# A minibinder for a bacterial NAD(P)-dependent short-chain dehydrogenase

Target: MNSSILDTSLESFERHFAVNVRASWQLIREFALQVPSAGGRIVALTSDDTVNNLPYGASKAALDRIVLAVSRELAHLHIISNVINPGPVDTGWMSDAVRLACVARQPSGRLGTPADTANLVSFLFSDRGAWINGQLLKSDGGFSA

Starting binder: MSLLLLFDDEPDNRRIIIYDPDDDDDPFLSLDFFPDADIISISPDDDDDDDFDFRRLLRRRRR

Modelled complex:
């Protein structure tokens, strides 16, 4: 999806915000209304991929703000919430050119995998992750460092 | 994928809702990473984008 500030259509902008922001807000709200007395946990996956992907990156940033605010607003319900930036992950949607460019910038020499992200989510959902709340965690192998 | 919601129910009856917009490819997370949880995946319905009603999905019915 190639969308700069001058090229983004209103339809694309509204679709991204509906899908990434409005839907997520509605889900979090219903979650809070239905969570058991023991509480629950929220993880959002974000991205800073915004240049030439403007409505995507902008909507993910708005989602970040919502999820981070929730860590304070819903604490009385025993809900903790965090955000993960997984960096570039090889899911099969990357062009070969983008893949090679991302690999070249990785300190490890490889892209992230779904398992790399899943391991952190699993930790945050375990008893060992209970003290992490309201944080943006970059799990990107040092890509953004 | 945008959002994961964990209901902290009983240890052998935890529920995880995964919200995965249609433009994402395969889910990042498989059942293998959460073996003791019920996983419910939801996504926006392209044919019904104004009437997305996840309350029905969250109010899972026993059959």
């Amino acid at each position: 999806m190639n969308s700069s500030i001058l090229d983004t259509s209103l339809e694309s902008f509204e679709r991204h915000f509906a899908v990434n922001v409005r839907a997520s807000w509605q889900l979090i709200r219903e979650f809070a209304l239905q969570v058991p007395s023991a509480g629950g946990r929220i993880v959002a996956l974000t991205s800073d991929d915004t240049v030439n992907n403007l409505p995507y990156g902008a909507s993910k940033a708005a989602l970040d703000r919502i999820v981070l605010a929730v860590s304070r607003e819903l604490a009385h319900l025993h809900i903790i919430s965090n955000v993960i930036n997984p960096g570039p992950v090889d899911t099969g949607w990357m062009s070969d050119a983008v893949r090679l460019a991302c690999v070249a910038r990785q300190p490890s020499g490889r892209l992230g995998t779904p398992a790399d992200t899943a391991n952190l989510v699993s930790f945050l959902f375990s008893d060992r992750g209970a003290w992490i709340n309201g944080q943006l965690l970059k799990s990107d192998g040092g890509f953004s460092a | 994928m945008s959002l994961l919601l964990l209901f902290d129910d009983e240890p052998d009856n935890r529920r995880i809702i995964i919200y995965d917009p249609d433009d994402d490819d395969d889910p990042f997370l498989s059942l293998d990473f959460f073996p003791d949880a019920d996983i419910i995946s939801i996504s926006p319905d392209d044919d019904d984008d104004d009437d997305f009603d996840f309350r029905r999905l969250l109010r899972r019915r026993r059959r």

The site centers on a target strand, Gly40 to Leu45, with a helical face on either side: Arg15 to Gln34, and Pro114 to Phe125. The binder's first strand pairs with the target strand while its loops reach over the helices. All structures and binding effects here are predicted from modelling, and none is measured.

## The paired strand and its flanking loops

The first mutant combines S2D, F7H and P21I. Binder Ser2 hydrogen-bonds to target Asn20 and Lys60, Phe7 lies against target Phe31 and its neighbors, and Pro21 touches target Val19. The predicted verdict is strongly unfavorable, with no reliable pose. Two more polar residues along the strand may be to blame.

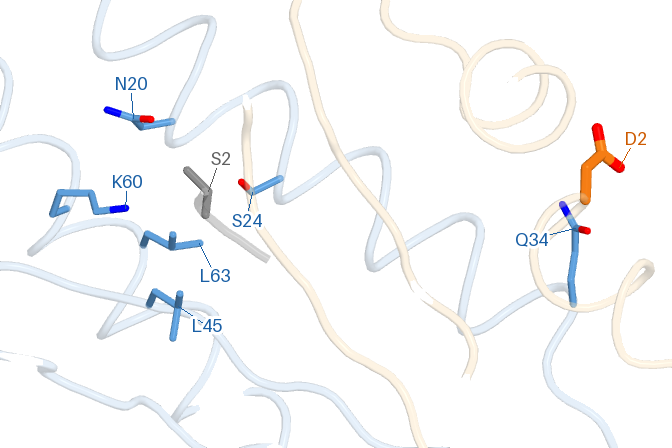
S2D on the earlier pose near target Asn20, Leu45 and Lys60, with the old side chain gray, the new one orange and the target blue. Here and below, any dashes link polar atoms that lie close in one sampled model; the discussion ignores those that don't recur across predictions.

Next come L4M, L5M and F34Y. Binder Leu4 and Phe34 share target Phe125, while Leu5 meets target Leu27, Phe31 and Ile42. Predicted binding worsens sharply, and the placement is uncertain. Flexible methionines and an added hydroxyl may fit these nonpolar patches poorly.

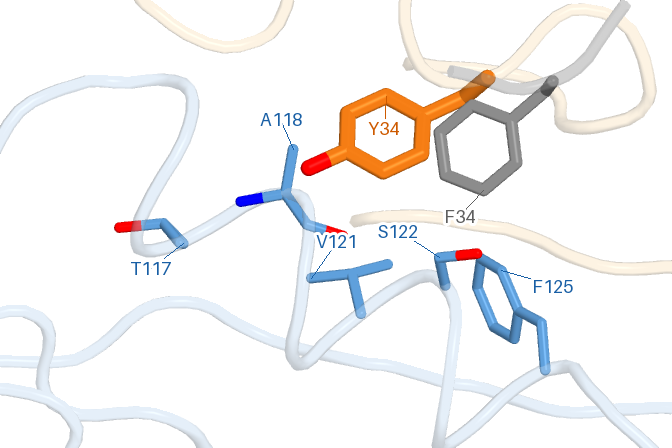
F34Y beside target Val121, Ser122 and Phe125.

S2P, L6F and F33Y replace the hydrogen-bonding serine, a leucine against target Arg41 and Phe125, and a ring on target Ala115 and Ala118. Modelled binding comes out stronger than for the starting design. Pro2 rests on target Leu45 and keeps the backbone hydrogen bond to it, Phe6 retains the leucine's partners, and Tyr33 adds target Asn119. Binder Met1 also reaches target Thr46, Ser47 and Pro86. Proline may stiffen the strand's start, though its share is not isolated. All three changes carry forward.

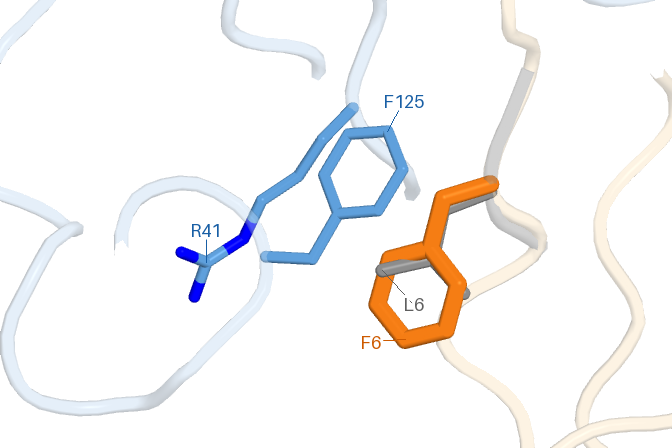
L6F beside target Arg41 and Phe125.

The next mutant carries F7M, S30I and Y33R. Binder Phe7 covers the target's Phe31 patch, Ser30 hydrogen-bonds to the backbone of target Pro114, and Tyr33 spans target Ala115 to Asn119. The computed verdict is favorable. Met7 keeps target Phe31 and Pro36, Ile30 covers target Ala118 and Val121, and Arg33 lies along the helix, hydrogen-bonding to target Asn119. Matching nonpolar and polar parts of that helix plausibly helps. This becomes the best design so far, and the base for what follows.

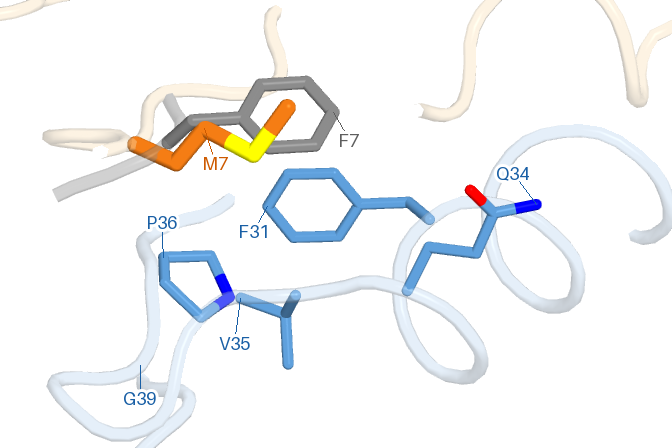
F7M near target Phe31, Gln34 and Pro36.

D26M and D51G replace binder aspartates with no lasting target contact, and I42L alters a residue touching target Leu27. Expected binding worsens. Leu42 keeps its partner and Met26 reaches target Val89, Pro114 and Thr117, but binder Met1, Pro21 and Pro27 each lose a contact. Those losses may outweigh the gain.

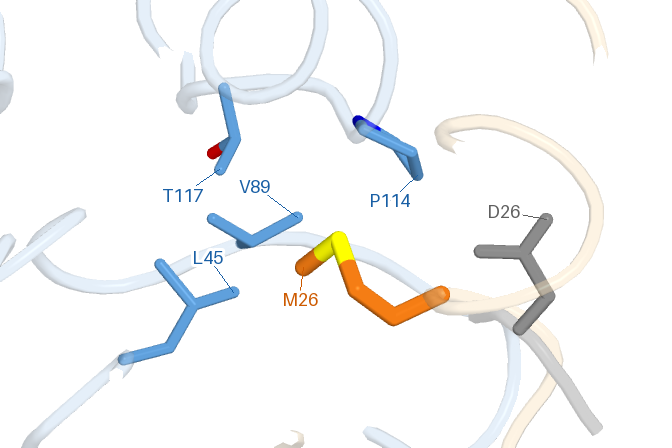
D26M near target Val89, Pro114 and Thr117.

L5N, I17V and R60K change two binder residues against target Leu27 and an arginine grazing target Gln34. Predicted binding comes out far weaker than for the best design so far, without a dependable pose. Asparagine probably suits the greasy patch of target Leu27, Phe31 and Ile42 badly.

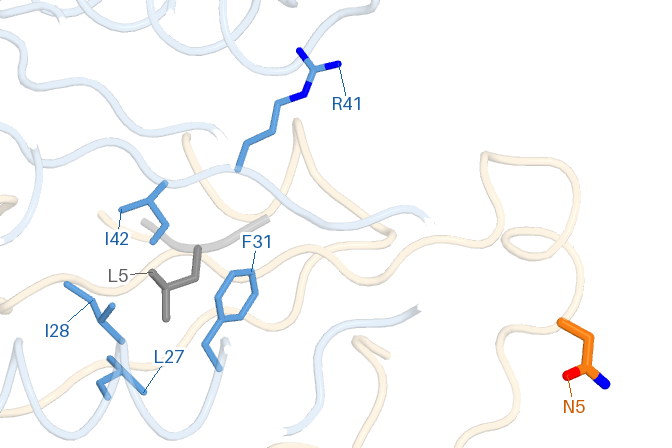
L5N on the earlier pose, near target Leu27, Phe31 and Ile42.

P2L, D26M and L29V replace the proline on target Leu45, an aspartate without steady partners, and a leucine brushing target Ala118. The modelled verdict is unfavorable. Leu2 keeps the proline's contacts, and Met26 and Val29 both reach target Pro114. However, the pose shifts and binder Met1 leaves target Leu45, Thr46 and Pro86, perhaps because the strand's start is less constrained.

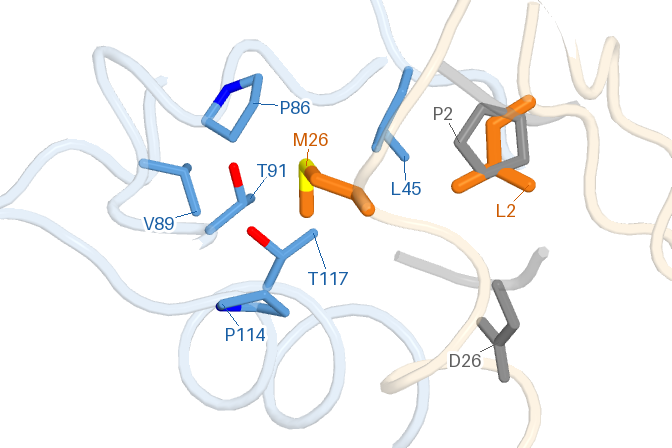
P2L and D26M near target Leu45, Pro86, Val89 and Pro114.

## The two helical faces

L4A, F34M and F54I alter binder Leu4 on target Phe125, Phe34 on target Ser122 and Phe125, and Phe54 on target Gln26, Leu27 and Glu30. Computed binding worsens greatly. Ala4 and Ile54 keep their partners, but Met34 only skims target Phe125. Thinner cover over that ring is a likely cost.

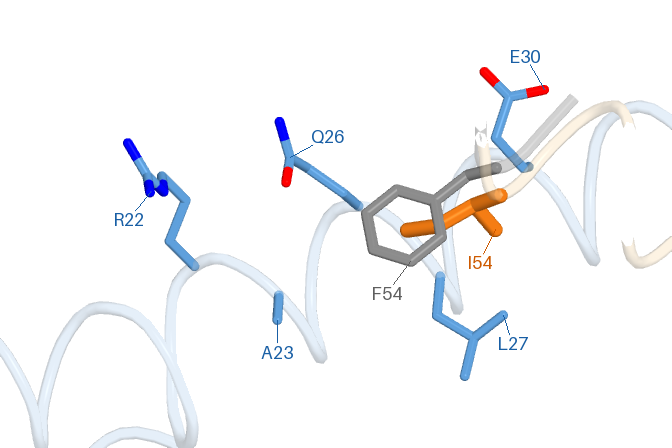
F54I beside target Gln26, Leu27 and Glu30.

D8H, F34V and D47E change an aspartate grazing target Pro36, the ring on target Phe125, and an aspartate salt-bridged to target Arg22. Binding is predicted to be far weaker, in a different pose. His8 meets target Phe31 and Pro36, while Val34 and Glu47 have no steady partner. Valine may be too short, and keeping the charge does not preserve the salt bridge here.

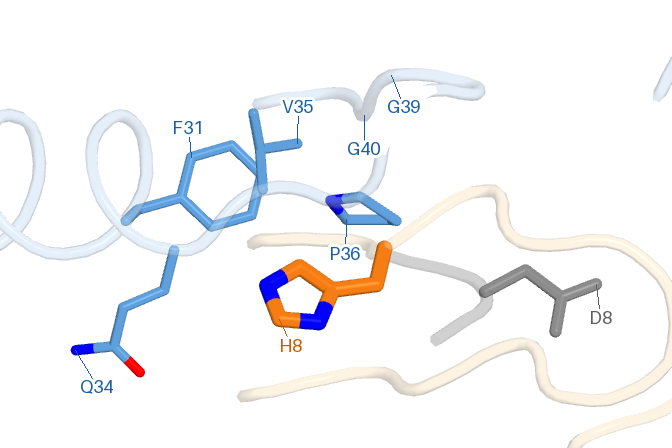
D8H near target Phe31 and Pro36.

L4A returns with I30L and F54Y. The old side chains touch, in turn, target Phe125, Ala118 and Val121, and Gln26, Leu27 and Glu30. The predicted verdict is strongly unfavorable. All three keep their partners and Tyr54 adds target Ala23, so contacts explain little. Alanine's smaller surface is a suspect, since both L4A mutants fare badly.

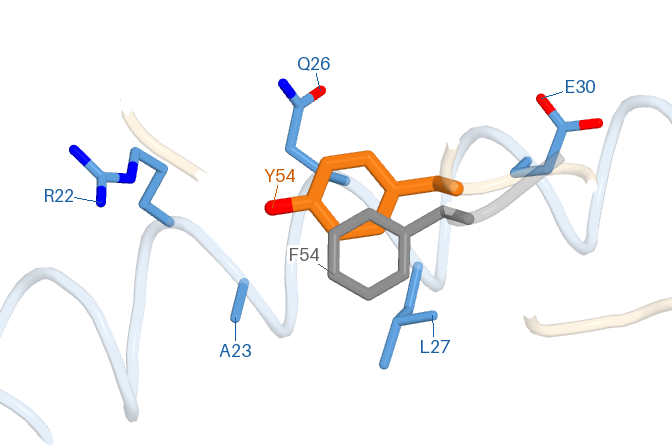
F54Y near target Ala23, Gln26, Leu27 and Glu30.

## Strand contacts and the helices alongside

L5V, L57K and R61L replace the leucine in the target's Leu27, Phe31 and Ile42 patch, another grazing target Leu27, and an arginine without steady contact. Modelled binding worsens. Lys57 and Leu61 find no lasting partner. Val5 takes over binder Leu4's role, pairing with target Val43 and touching Phe125, which suggests the strand slips by one residue.

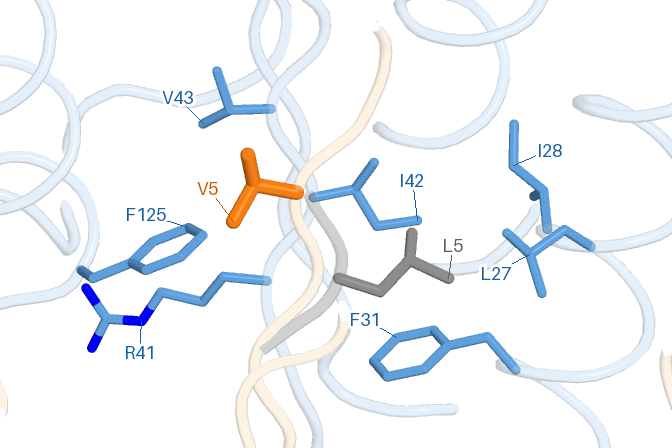
L5V near target Leu27, Phe31, Val43 and Phe125.

P2S, R33F and L58H remove the proline on target Leu45, the arginine bonded to target Asn119, and a leucine on target Glu30 and Gln34. Expected binding comes out far weaker than for the best design so far. Ser2 bonds to target Lys60, but binder Met1 loses target Thr46 and Pro86. Phe33 stays on the helix without the hydrogen bond, and His58 disengages. The losses probably add up.

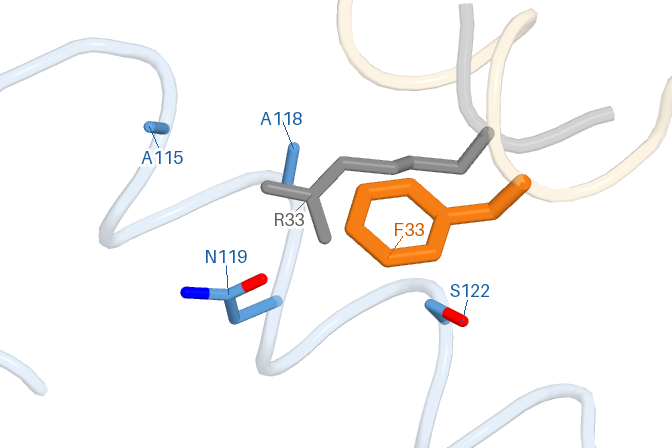
R33F beside target Ala118, Asn119 and Ser122.

F6H, L57Y and L58H replace the ring on target Arg41 and Phe125 and the leucines near target Leu27 and Gln34. The computed verdict is strongly unfavorable. The pose shifts, His6 keeps its backbone bond but stops packing against target Arg41, and neither Tyr57 nor His58 holds a contact. Histidine may be too polar for both places.

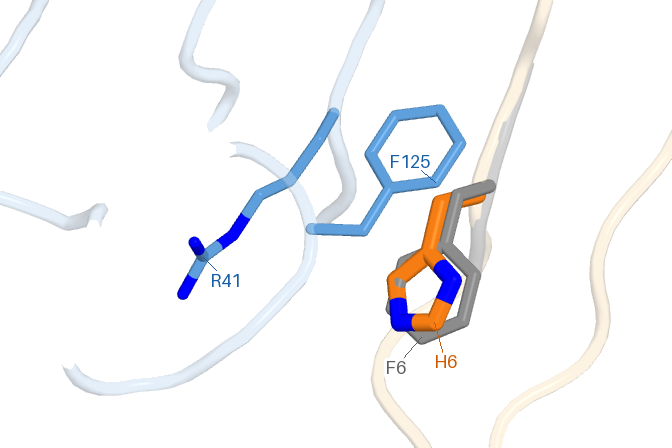
F6H beside target Arg41 and Phe125.

I30T, R33T and R60E change the binder's contacts with target Ala118, Asn119, Val121 and Ser122, plus the arginine grazing target Gln34. Predicted binding worsens. Thr30 and Glu60 have no steady partner, and Thr33 keeps only target Ala118. Threonine seems too short to cover this helix.

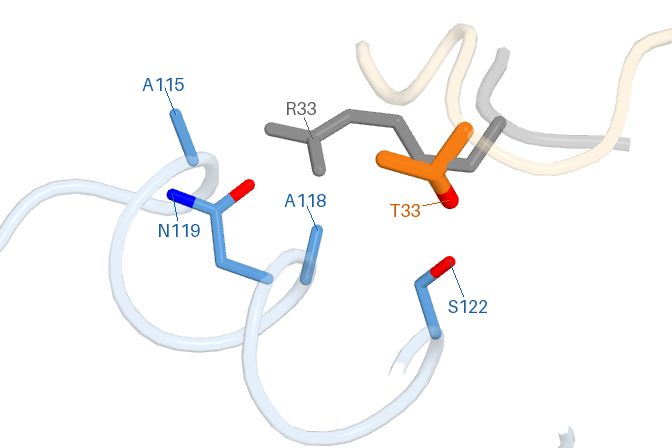
R33T near target Ala118, Asn119 and Ser122.

P2I, M7P and L58Y alter binder residues on target Leu45, on Phe31 and Pro36, and on Glu30 and Gln34. Modelled binding comes out weaker. The strand slides, putting Ile2 against target Ile28 and Ile42 and Pro7 against target Gly39 and Gly40, while Tyr58 keeps only target Gln34. Proline lacks a backbone NH, so moving it may change the preferred pairing.

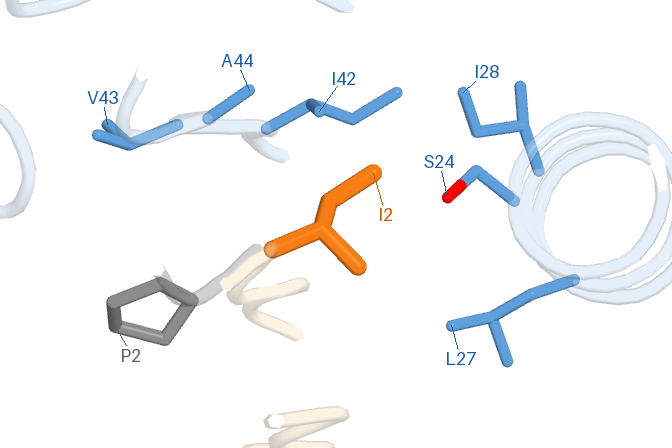
P2I near target Ile28 and Ile42, with the old binder laid onto the new pose.

P2S, I30L and L58Y replace side chains on target Leu45, on Ala118 and Val121, and on Glu30 and Gln34. The predicted verdict is unfavorable. Ser2 bonds to target Lys60, but Leu30 loses target Ala118 and Tyr58 loses target Glu30. Binder Met1 again leaves target Thr46 and Pro86, suggesting that Pro2 helps position it.

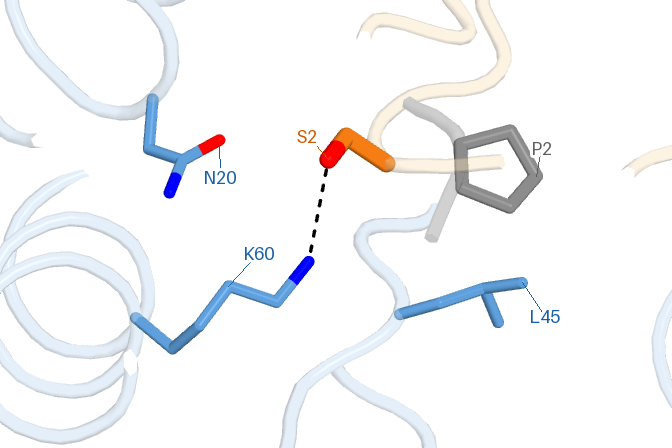
P2S near target Asn20, Leu45 and Lys60.

## The binder's N-terminal segment

L3N, F6H and P44G change the leucine against target Ser24, Ile28 and Ala44, the ring on target Arg41 and Phe125, and a proline skimming target Arg15 and Val19. Computed binding worsens steeply, and no trustworthy pose emerges. Polar side chains on both faces of the strand probably undermine its packing.

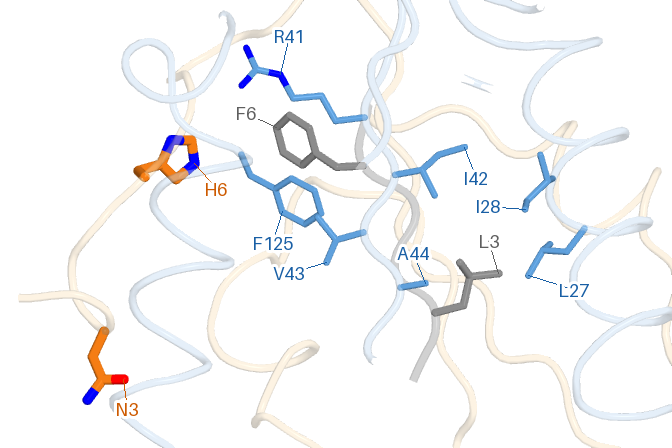
L3N and F6H on the earlier pose, near target Ile28, Arg41, Ala44 and Phe125.

L3A, R33A and F54M alter that same leucine, the arginine on target Asn119, and the ring across target Gln26, Leu27 and Glu30. Predicted binding comes out far weaker. Ala3 now pairs with target Leu45 as the strand slips, Ala33 just grazes target Ser122, and Met54 loses target Glu30. Leucine's bulk may help hold the strand in register.

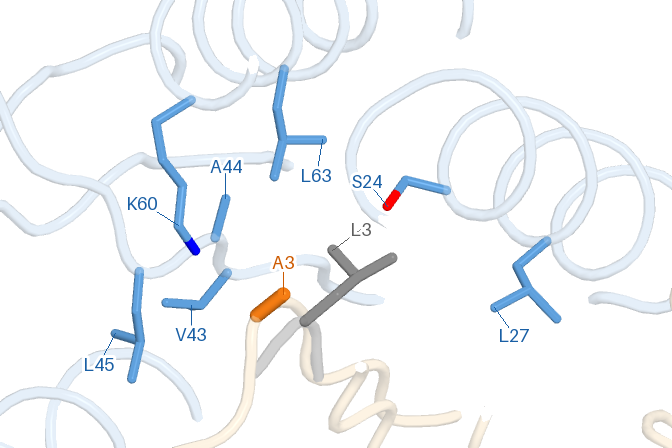
L3A near target Ser24, Ala44 and Leu45.

M1W, P2R and P21M replace binder Met1 on target Leu45, Thr46 and Pro86, Pro2 on target Leu45, and Pro21 on target Val19 and Asn20. The modelled verdict is strongly unfavorable, and the pose is unresolved. Tryptophan may crowd the site, and arginine could be repelled by target Lys60.

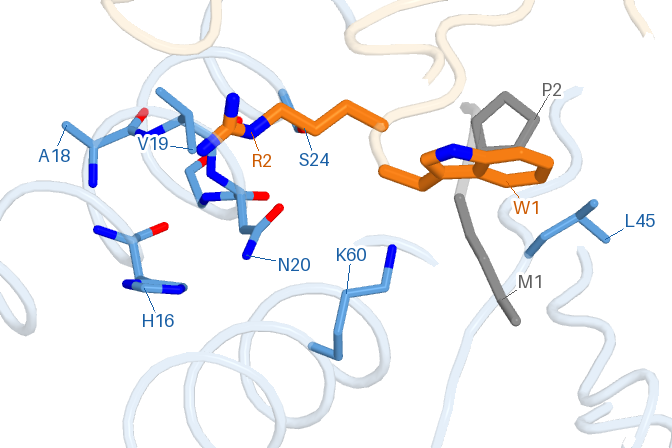
M1W and P2R on the earlier pose, near target Asn20, Leu45 and Lys60.

## What the target wants

The best design overall carries S2P, L6F, F7M, S30I and F33R. It has a confidently modelled interface and is predicted to bind far better than the start.

Final binder: MPLLLFMDDEPDNRRIIIYDPDDDDDPFLILDRFPDADIISISPDDDDDDDFDFRRLLRRRRR

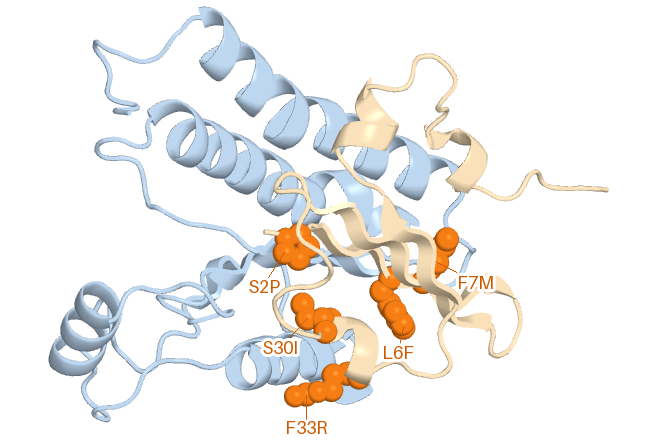
The final complex, with the target pale blue, the binder pale orange and the changed side chains as orange spheres.

Every mutant combines several changes, so single-position preferences are inferences. The predictions favor a nonpolar binder strand whose positions 2, 4 and 6 pair with the backbone of target Leu45, Val43 and Arg41. Met1 and Pro2 seat its start, Leu3, Leu5 and Met7 face the target's Ser24 to Pro36 stretch, and Leu4 and Phe6 meet target Phe125.

On the helix bearing Phe125, the predictions favor isoleucine at binder position 30, a long hydrogen-bond donor such as arginine at 33, and phenylalanine at 34. On the opposite helix, they favor keeping binder Phe54 and Leu58 against target Gln26 to Gln34, and binder Asp47 paired with target Arg22.

They disfavor polar or smaller side chains at binder positions 3 to 6, replacing Pro2, and shortening the residues at 30, 33 and 34. Extra contacts, such as those of binder Met26, bring no predicted gain in mutants that also disturb the existing interface.